# Side-chain changes in a minibinder against an Anaerobacillus cyclase

The site on this cyclase from Anaerobacillus poses a problem of nonpolar fit. It is rich in phenylalanine, isoleucine and proline, whose side chains offer no hydrogen bonds, so a partner must match their shape without burying its own polar groups unpaired. All structures and binding effects described here come from computation, not experiment.

Target sequence: MFSGEFIYKTKLPIKKEVAWTFFNDISNLVRITTFPKITIVSHSGTKKGSVTELDLNFFLFSKKWTLTYIDVEKGEFFTDVSDTVPFPFKSWEHTHSFEEVGEETVMFDKVKFESYVPSFIAKIGLSIMFKGRQQSLKKHLPI

Starting binder, 86 residues: DDDEEDEEIKQIGQFALSMVEYLNGGDDPEFRKAAKKALSESAEEQLKILIKLLKSIAEKNPDNEELKEFLANMIKALEEMLKKSQ

Folding the sequences together gives this model.
Amino acid sequence: MFSGEFIYKTKLPIKKEVAWTFFNDISNLVRITTFPKITIVSHSGTKKGSVTELDLNFFLFSKKWTLTYIDVEKGEFFTDVSDTVPFPFKSWEHTHSFEEVGEETVMFDKVKFESYVPSFIAKIGLSIMFKGRQQSLKKHLPI
Amino acid sequence: DDDEEDEEIKQIGQFALSMVEYLNGGDDPEFRKAAKKALSESAEEQLKILIKLLKSIAEKNPDNEELKEFLANMIKALEEMLKKSQ
């Protein structure tokens, strides 16, 4: 299999604590994700050890995705992992982290993965999905 | 094992065609129907059909650069898989 690491940077015209609150709320992540379409099956919060179940619709097919939050520092970062992540991934570790820059925030999406496809193809797929999410943010951020 | 390879090829096809639907405006039921039909073939035939279909989509969408880049990468990967299986 193929191992890889992907980082996506998003500038947000809001303060860090506002960005943290927005992204730590699963309903906001669902709302801003344009592909795949996400339905929450169960969610018990984002504290360490919390489990979330999602239904993902990729148009052509749907998959269930179970993730676990393994590390959380309020206002700074949170990390989720999964070994039920949909194809092309075999394993998934995703960290949202936030850096304050003046009155704005830079958010990083860092994904560590194992993939059934070559890492550069998986990274292209991730780039496309996070770019769509970033574009959707312009419509949903609390300004 | 042939069953594992067949499932892998089907999953790669699902991934590729789902990304095509998304990059080409999303929610295209006619495309989805054709994609499902293409994915119903045997593994070897499926690779040939996918390569041909993805090349046709690239030709029909010359102004969609993000889609063209994705298709070029997927076609290259699928062609290498087909060559290895022969």

The binder's first helix supplies most of the starting interface. Its Phe15 lies against target Phe87 and Pro88, its Met19 and Tyr22 meet target Phe35 and Ile128, and Tyr22 also hydrogen-bonds to target Thr34. Each mutant is built on and compared with the baseline, the best design up to that point.

## Glu8Leu/Gln11Arg/Ile12Thr

Once Glu8Leu/Gln11Arg/Ile12Thr is made, the binder is predicted to grip the target more tightly than the starting design does. In the first helix, Glu8 only grazes target Phe87 and Tyr116, whereas Leu8 rests against both. Binder positions 11 and 12 keep their contact with Phe87. Leucine plausibly suits these rings better than a carboxylate does, although its effect is not isolated. All three changes enter the baseline.

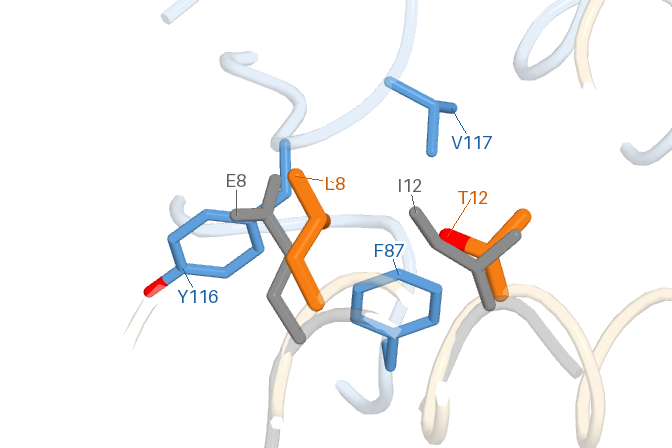
Glu8Leu and Ile12Thr, with old side chains in gray and new ones in orange, beside target Phe87, Tyr116 and Val117 in blue. Throughout, dashed lines are the polar contacts of just the one model drawn; the text goes by what most predictions agree on, which may be fewer bonds.

## Arg32Lys

The Arg32Lys mutant is expected to be less able to bind the target. Arg32, in the second helix, lies against target Phe59 and Leu60, which lysine scarcely reaches. Because the charge is conserved, the loss may reflect contact that the longer, flatter arginine supplies and that nothing here replaces. The baseline stands.

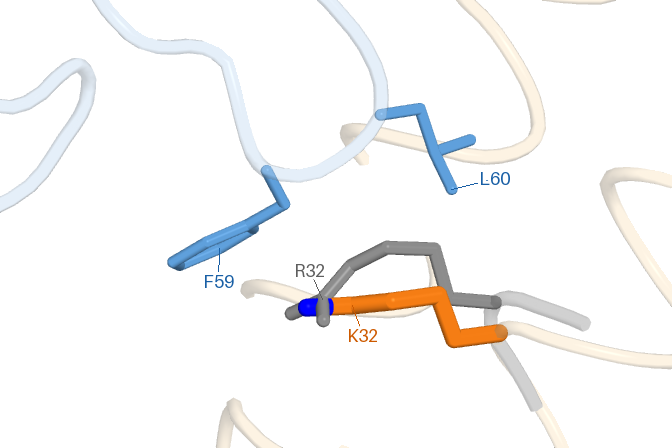
Arg32Lys beside target Phe59 and Leu60.

## Gly13Ala/Met19Asn/Glu21Ile

For Gly13Ala/Met19Asn/Glu21Ile, predicted binding gets worse. Of these first-helix positions, 13 makes no lasting target contact in either form. Asn19 retains methionine's partners, target Phe35 and Ile128, and Ile21 adds target Leu60 to the existing Phe59 contact, while binder Arg32 loses Leu60. A polar amide among nonpolar groups may be costly, but the changes cannot be separated here. None is kept.

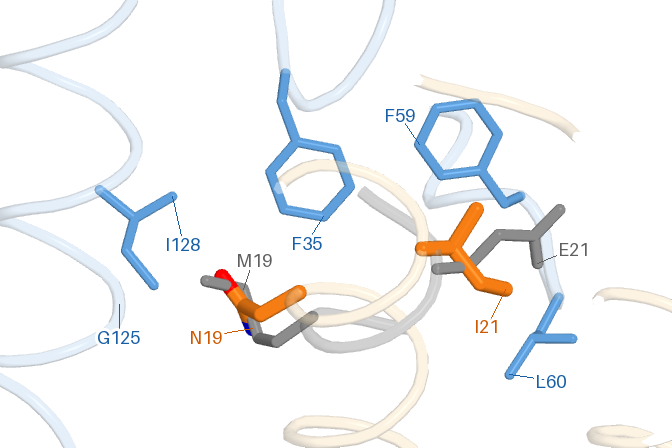
Met19Asn and Glu21Ile with target Phe35, Phe59, Leu60 and Ile128.

## Met19Asn/Gly26Thr/Glu80Phe

With Met19Asn/Gly26Thr/Glu80Phe in place, the modelled binder falls far short of the baseline. It cannot be placed reliably on the target, so its new contacts are unknown. Beforehand, binder Met19 meets target Phe35 and Ile128, the binder's loop residue Gly26 skims target Phe59, and Glu80 in its fourth helix has no stable partner. Position 19 is the most engaged and therefore a reasonable suspect. The set is discarded.

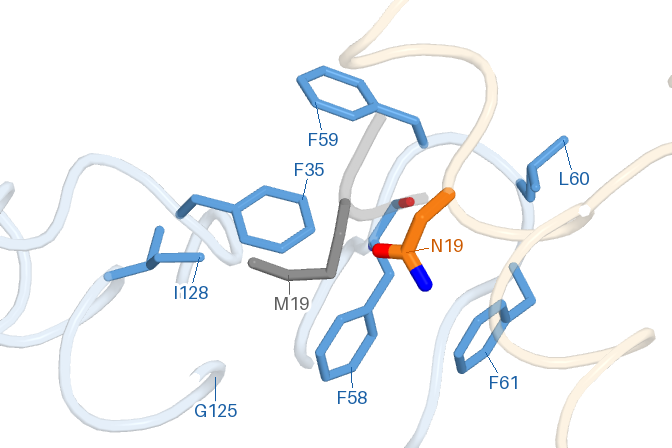
Met19Asn, overlaid on the earlier design's pose, near target Phe35, Phe58 and Ile128.

## Met19Asn

Once Met19Asn is made alone, the binder is predicted to hold the target far more loosely, and no dependable bound arrangement emerges. Methionine's long, flexible, nonpolar side chain probably fills the space by target Phe35 and Ile128 as a short amide cannot. Why the same change costs less alongside Gly13Ala/Glu21Ile is unclear. Met19 stays.

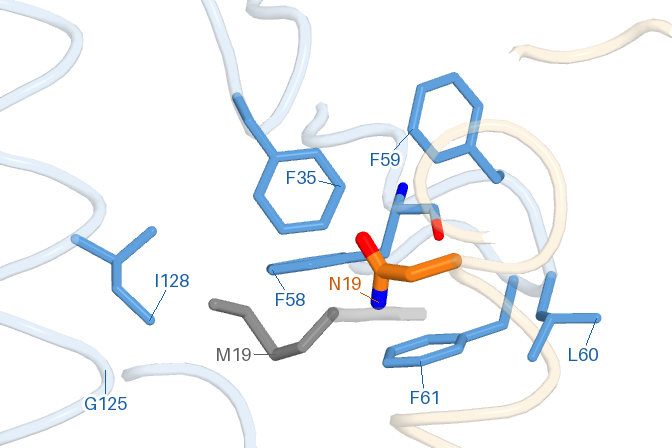
Met19Asn alone, superimposed on the earlier design's pose, with target Phe35, Gly125 and Ile128.

## Met19Gln/Glu21Ile/Arg32Lys

The Met19Gln/Glu21Ile/Arg32Lys mutant is computed to be less able to bind. Gln19 still reaches target Phe35 and Ile128, Ile21 gains target Leu60, and Lys32 gives up target Phe59. Binder Phe15 and Tyr22 gain contacts, but binder Ser18 loses its hydrogen bond to the backbone of target Phe58. Glutamine approaches methionine in length but is polar, and Arg32Lys is already unfavorable alone, so either may contribute. The baseline is unchanged.

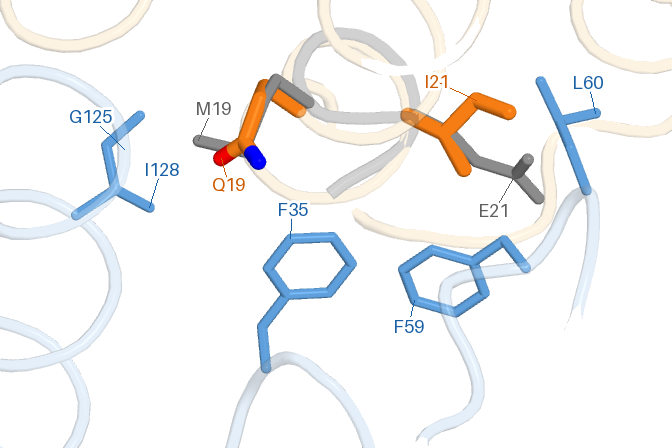
Met19Gln and Glu21Ile near target Phe35, Phe59, Leu60 and Ile128.

## Gln14Leu/Tyr22Trp/Phe70Tyr

In the case of Gln14Leu/Tyr22Trp/Phe70Tyr, modelled binding gets much worse. In the baseline, Gln14 touches target Phe61, Tyr22 hydrogen-bonds to target Thr34, and Phe70 in the fourth helix meets target Ile124 and Ile128. Tryptophan is bulkier than tyrosine and lacks its hydroxyl, which could disrupt the fit at Thr34. The mutant's placement is too uncertain to check this, and all three changes are dropped.

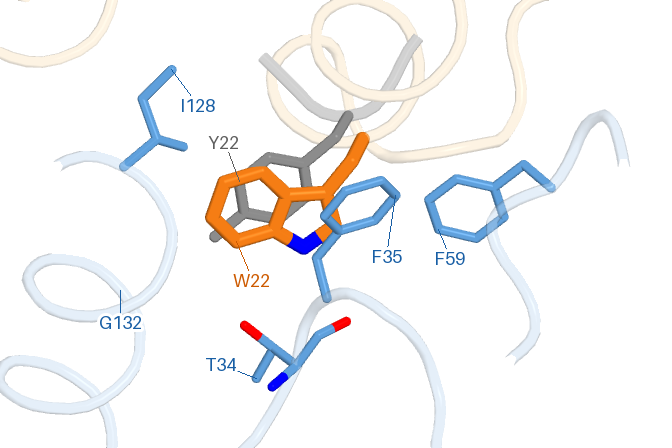
Tyr22Trp among target Thr34, Phe35, Phe59 and Ile128.

## Arg11Lys/Arg32Asn/Phe70Tyr

With Arg11Lys/Arg32Asn/Phe70Tyr in place, the binder is predicted to outbind the baseline. Tyr70 keeps target Ile128 and exchanges target Ile124 for Ser127, with which it forms a hydrogen bond. Lys11 stays on target Phe87, and Asn32 retains target Phe59 but not Leu60. Elsewhere, binder Met19 gains Ile124 and binder Ser18 and Phe31 gain Phe59, although Ser18 loses its backbone hydrogen bond. Tyrosine seems suited to a spot where a serine interrupts a nonpolar surface, but the gain belongs to the set, which is carried forward whole.

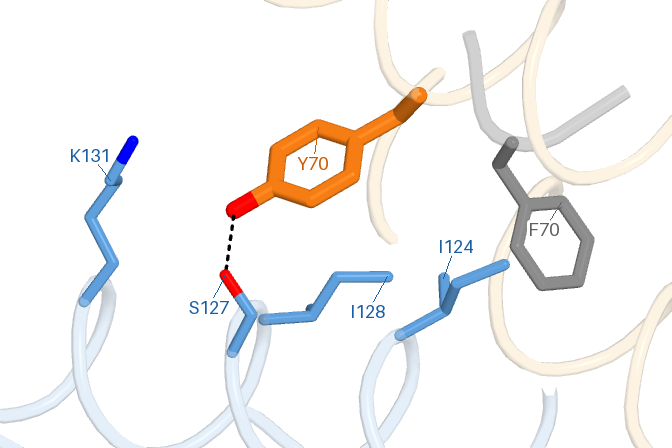
Phe70Tyr beside target Ile124, Ser127, Ile128 and Lys131.

## Met74Ile

Once Met74Ile is made, the expected grip on the target is far looser than the baseline's. Met74 extends from the fourth helix to target Ile124, whereas the mutant has no well-defined binding position. Both residues are nonpolar, so shape is the likely cause: isoleucine is shorter and branches close to the backbone. Met74 is retained.

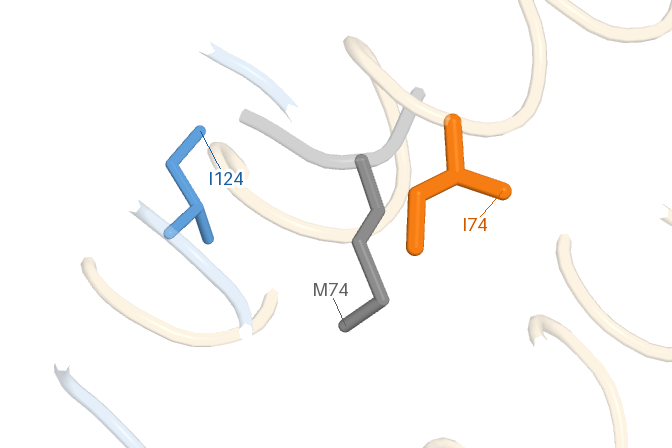
Met74Ile next to target Ile124.

## Lys68Val

Lys68Val is predicted to leave the binder much less able to bind. Neither residue at this fourth-helix position makes sustained contact with the target, yet the hydrogen bond from binder Tyr70 to target Ser127 disappears. Valine favors helices less than lysine does and may disturb the segment that presents Tyr70, although direct contacts do not explain the loss. The change is rejected.

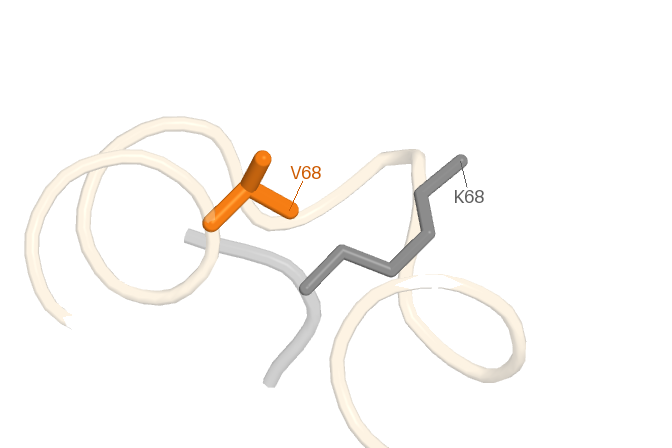
Lys68Val, with no target residue near enough to be drawn.

## Lys11Arg/Glu66Asp/Met74Ile

For Lys11Arg/Glu66Asp/Met74Ile, computed binding gets much worse, and the complex cannot be modelled with confidence. In the baseline, Lys11 meets target Phe87, Glu66 in the fourth helix forms a salt bridge with target Lys131, and Met74 touches target Ile124. Met74Ile alone is enough for a loss of this kind, so little can be inferred about the other changes. None is adopted.

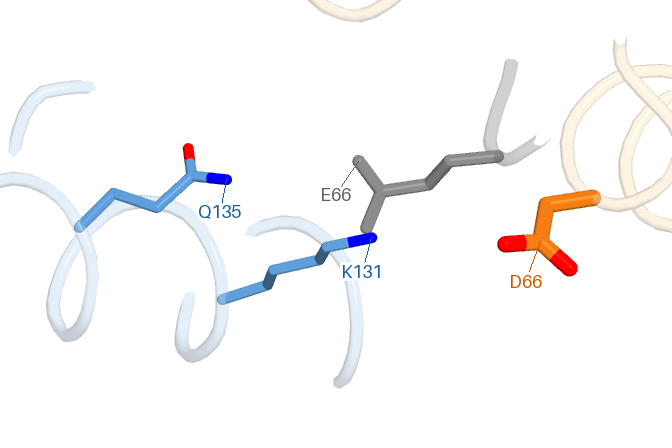
Glu66Asp near target Lys131 and Gln135.

## Glu21Ile

With Glu21Ile in place, the binder is predicted to underperform the baseline by a wide margin. Ile21 keeps target Phe59 and adds Leu60, binder Tyr22 gains Phe59, and binder Ser18 recovers its hydrogen bond to target Phe58. However, binder Ser18 and Phe31 lose Phe59, and binder Met19 loses target Ile124. The added nonpolar contact may come at the price of shifting the first helix, though these exchanges do not clearly explain so large a loss. Glu21 remains.

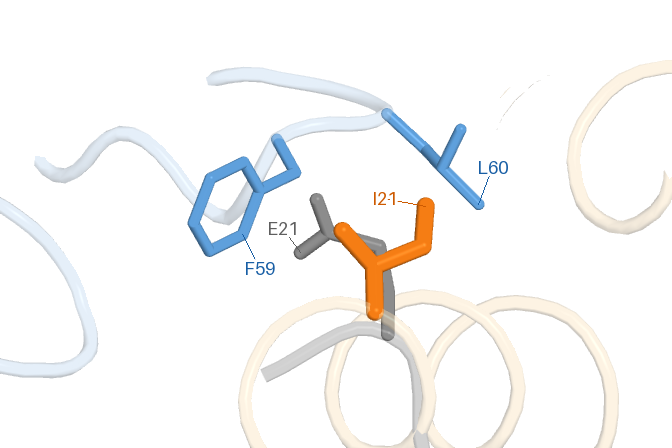
Glu21Ile beside target Phe59 and Leu60.

## Met19Asn/Leu71Ala/Met81Val

Once Met19Asn/Leu71Ala/Met81Val is made, the modelled grip is far looser, with no trustworthy bound structure. The mutant gives up the methionine that contacts target Phe35, Ile124 and Ile128. Binder Leu71 and Met81 have no steady target partners, although shrinking them could loosen the fourth helix within the fold. Met19Asn may well account for the result by itself. The baseline is kept.

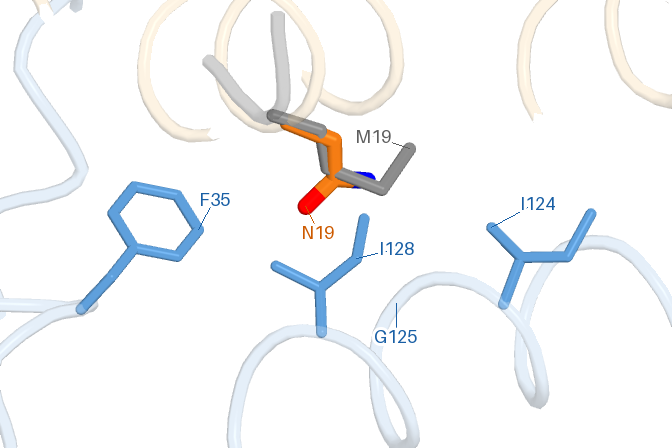
Met19Asn among target Phe35, Ile124, Gly125 and Ile128.

## Glu80Phe

The Glu80Phe mutant is expected to be better able to bind the target. Where glutamate makes no lasting contact, Phe80 settles against target Pro118 and Phe120, whose rings are natural partners for an aromatic side chain. Binder Leu8, Phe15 and Met81 gain target Val117, Gly125 and Ile121, respectively, while binder Ser18 loses target Phe59 and binder Ala77 loses Phe120. The benefit probably comes from extending the nonpolar interface. Glu80Phe joins the baseline, and its earlier appearance with Met19Asn shows that a losing combination can contain a useful change.

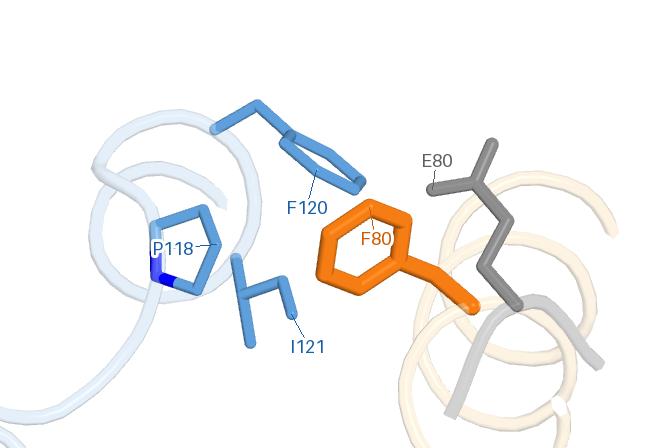
Glu80Phe beside target Pro118, Phe120 and Ile121.

## Lys11Arg/Asn61Tyr/Glu66Asp

When it comes to Lys11Arg/Asn61Tyr/Glu66Asp, predicted binding gets much worse. Arg11 keeps target Phe87, and binder loop position 61 engages the target in neither form. Asp66 preserves the salt bridge to target Lys131 but no longer lies along that residue. Despite gains elsewhere, binder Phe15 loses target Phe87 and Ile121, and binder Met19 loses target Ile124. The shorter acid may pull the binder out of position, but no mutant tests it alone. The set is not retained.

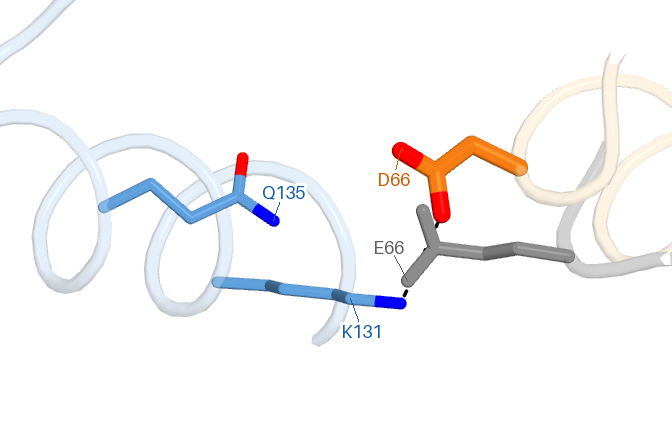
Glu66Asp with target Lys131 and Gln135.

## Tyr22Gln/Asn32Ile/Phe80Tyr

With Tyr22Gln/Asn32Ile/Phe80Tyr in place, the binder is computed to trail far behind the baseline and has no reliable placement. Each change alters a contact: Tyr22 with target Thr34, Phe35 and Ile128, Asn32 with target Phe59, and Phe80 with target Pro118 and Phe120. Losing the ring at binder position 22 is a plausible cause, though the others may contribute. The baseline stands.

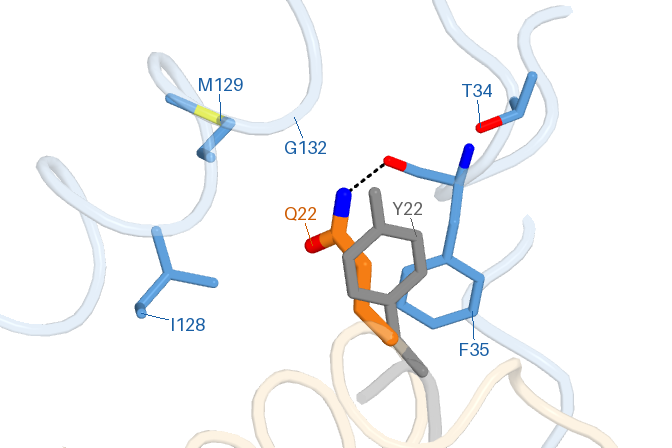
Tyr22Gln among target Thr34, Phe35 and Ile128.

## Glu8Leu/Gln11Lys/Ile12Thr/Arg32Asn/Phe70Tyr/Glu80Phe

The best design overall carries these six changes. It is predicted to bind far better than the starting design, and its interface is modelled with confidence.

Final sequence: DDDEEDELIKKTGQFALSMVEYLNGGDDPEFNKAAKKALSESAEEQLKILIKLLKSIAEKNPDNEELKEYLANMIKALEFMLKKSQ

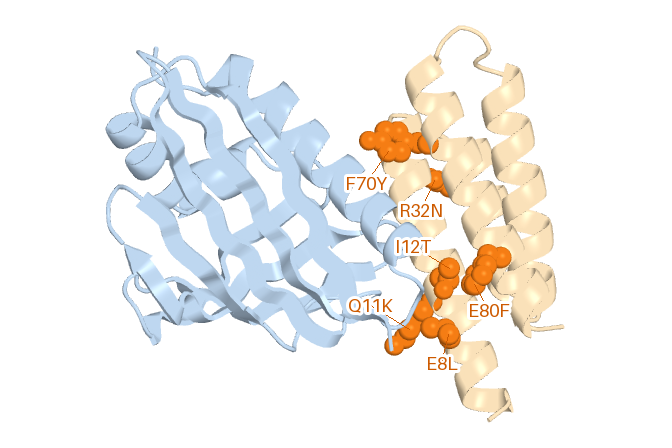
The final complex, with the target in pale blue, the binder in pale orange and side chains that differ from the start as orange spheres.

The predictions favor a binder with a nonpolar, closely fitted center. Flexible methionines at binder positions 19 and 74, which together cover target Phe35, Ile124 and Ile128, have direct support from single changes. So does phenylalanine at binder position 80, which extends the interface to target Pro118 and Phe120. The models also support leucine at 8 and phenylalanine at 15 against target Phe87, though neither is tested alone.

Polar groups appear most useful where the target offers a partner: binder Tyr22 with target Thr34, binder Tyr70 with target Ser127, and binder Glu66 with target Lys131. These preferences rest on contacts and combined changes, so they are less certain.

The predictions disfavor a polar amide at binder position 19, lysine in place of arginine at 32, and the β-branched replacements Glu21Ile, Lys68Val and Met74Ile in the helices. Both combinations that replace Tyr22 also fare very poorly. Even on this nonpolar site, added hydrophobicity is expected to help only where the side chain fits and leaves the central contacts in place.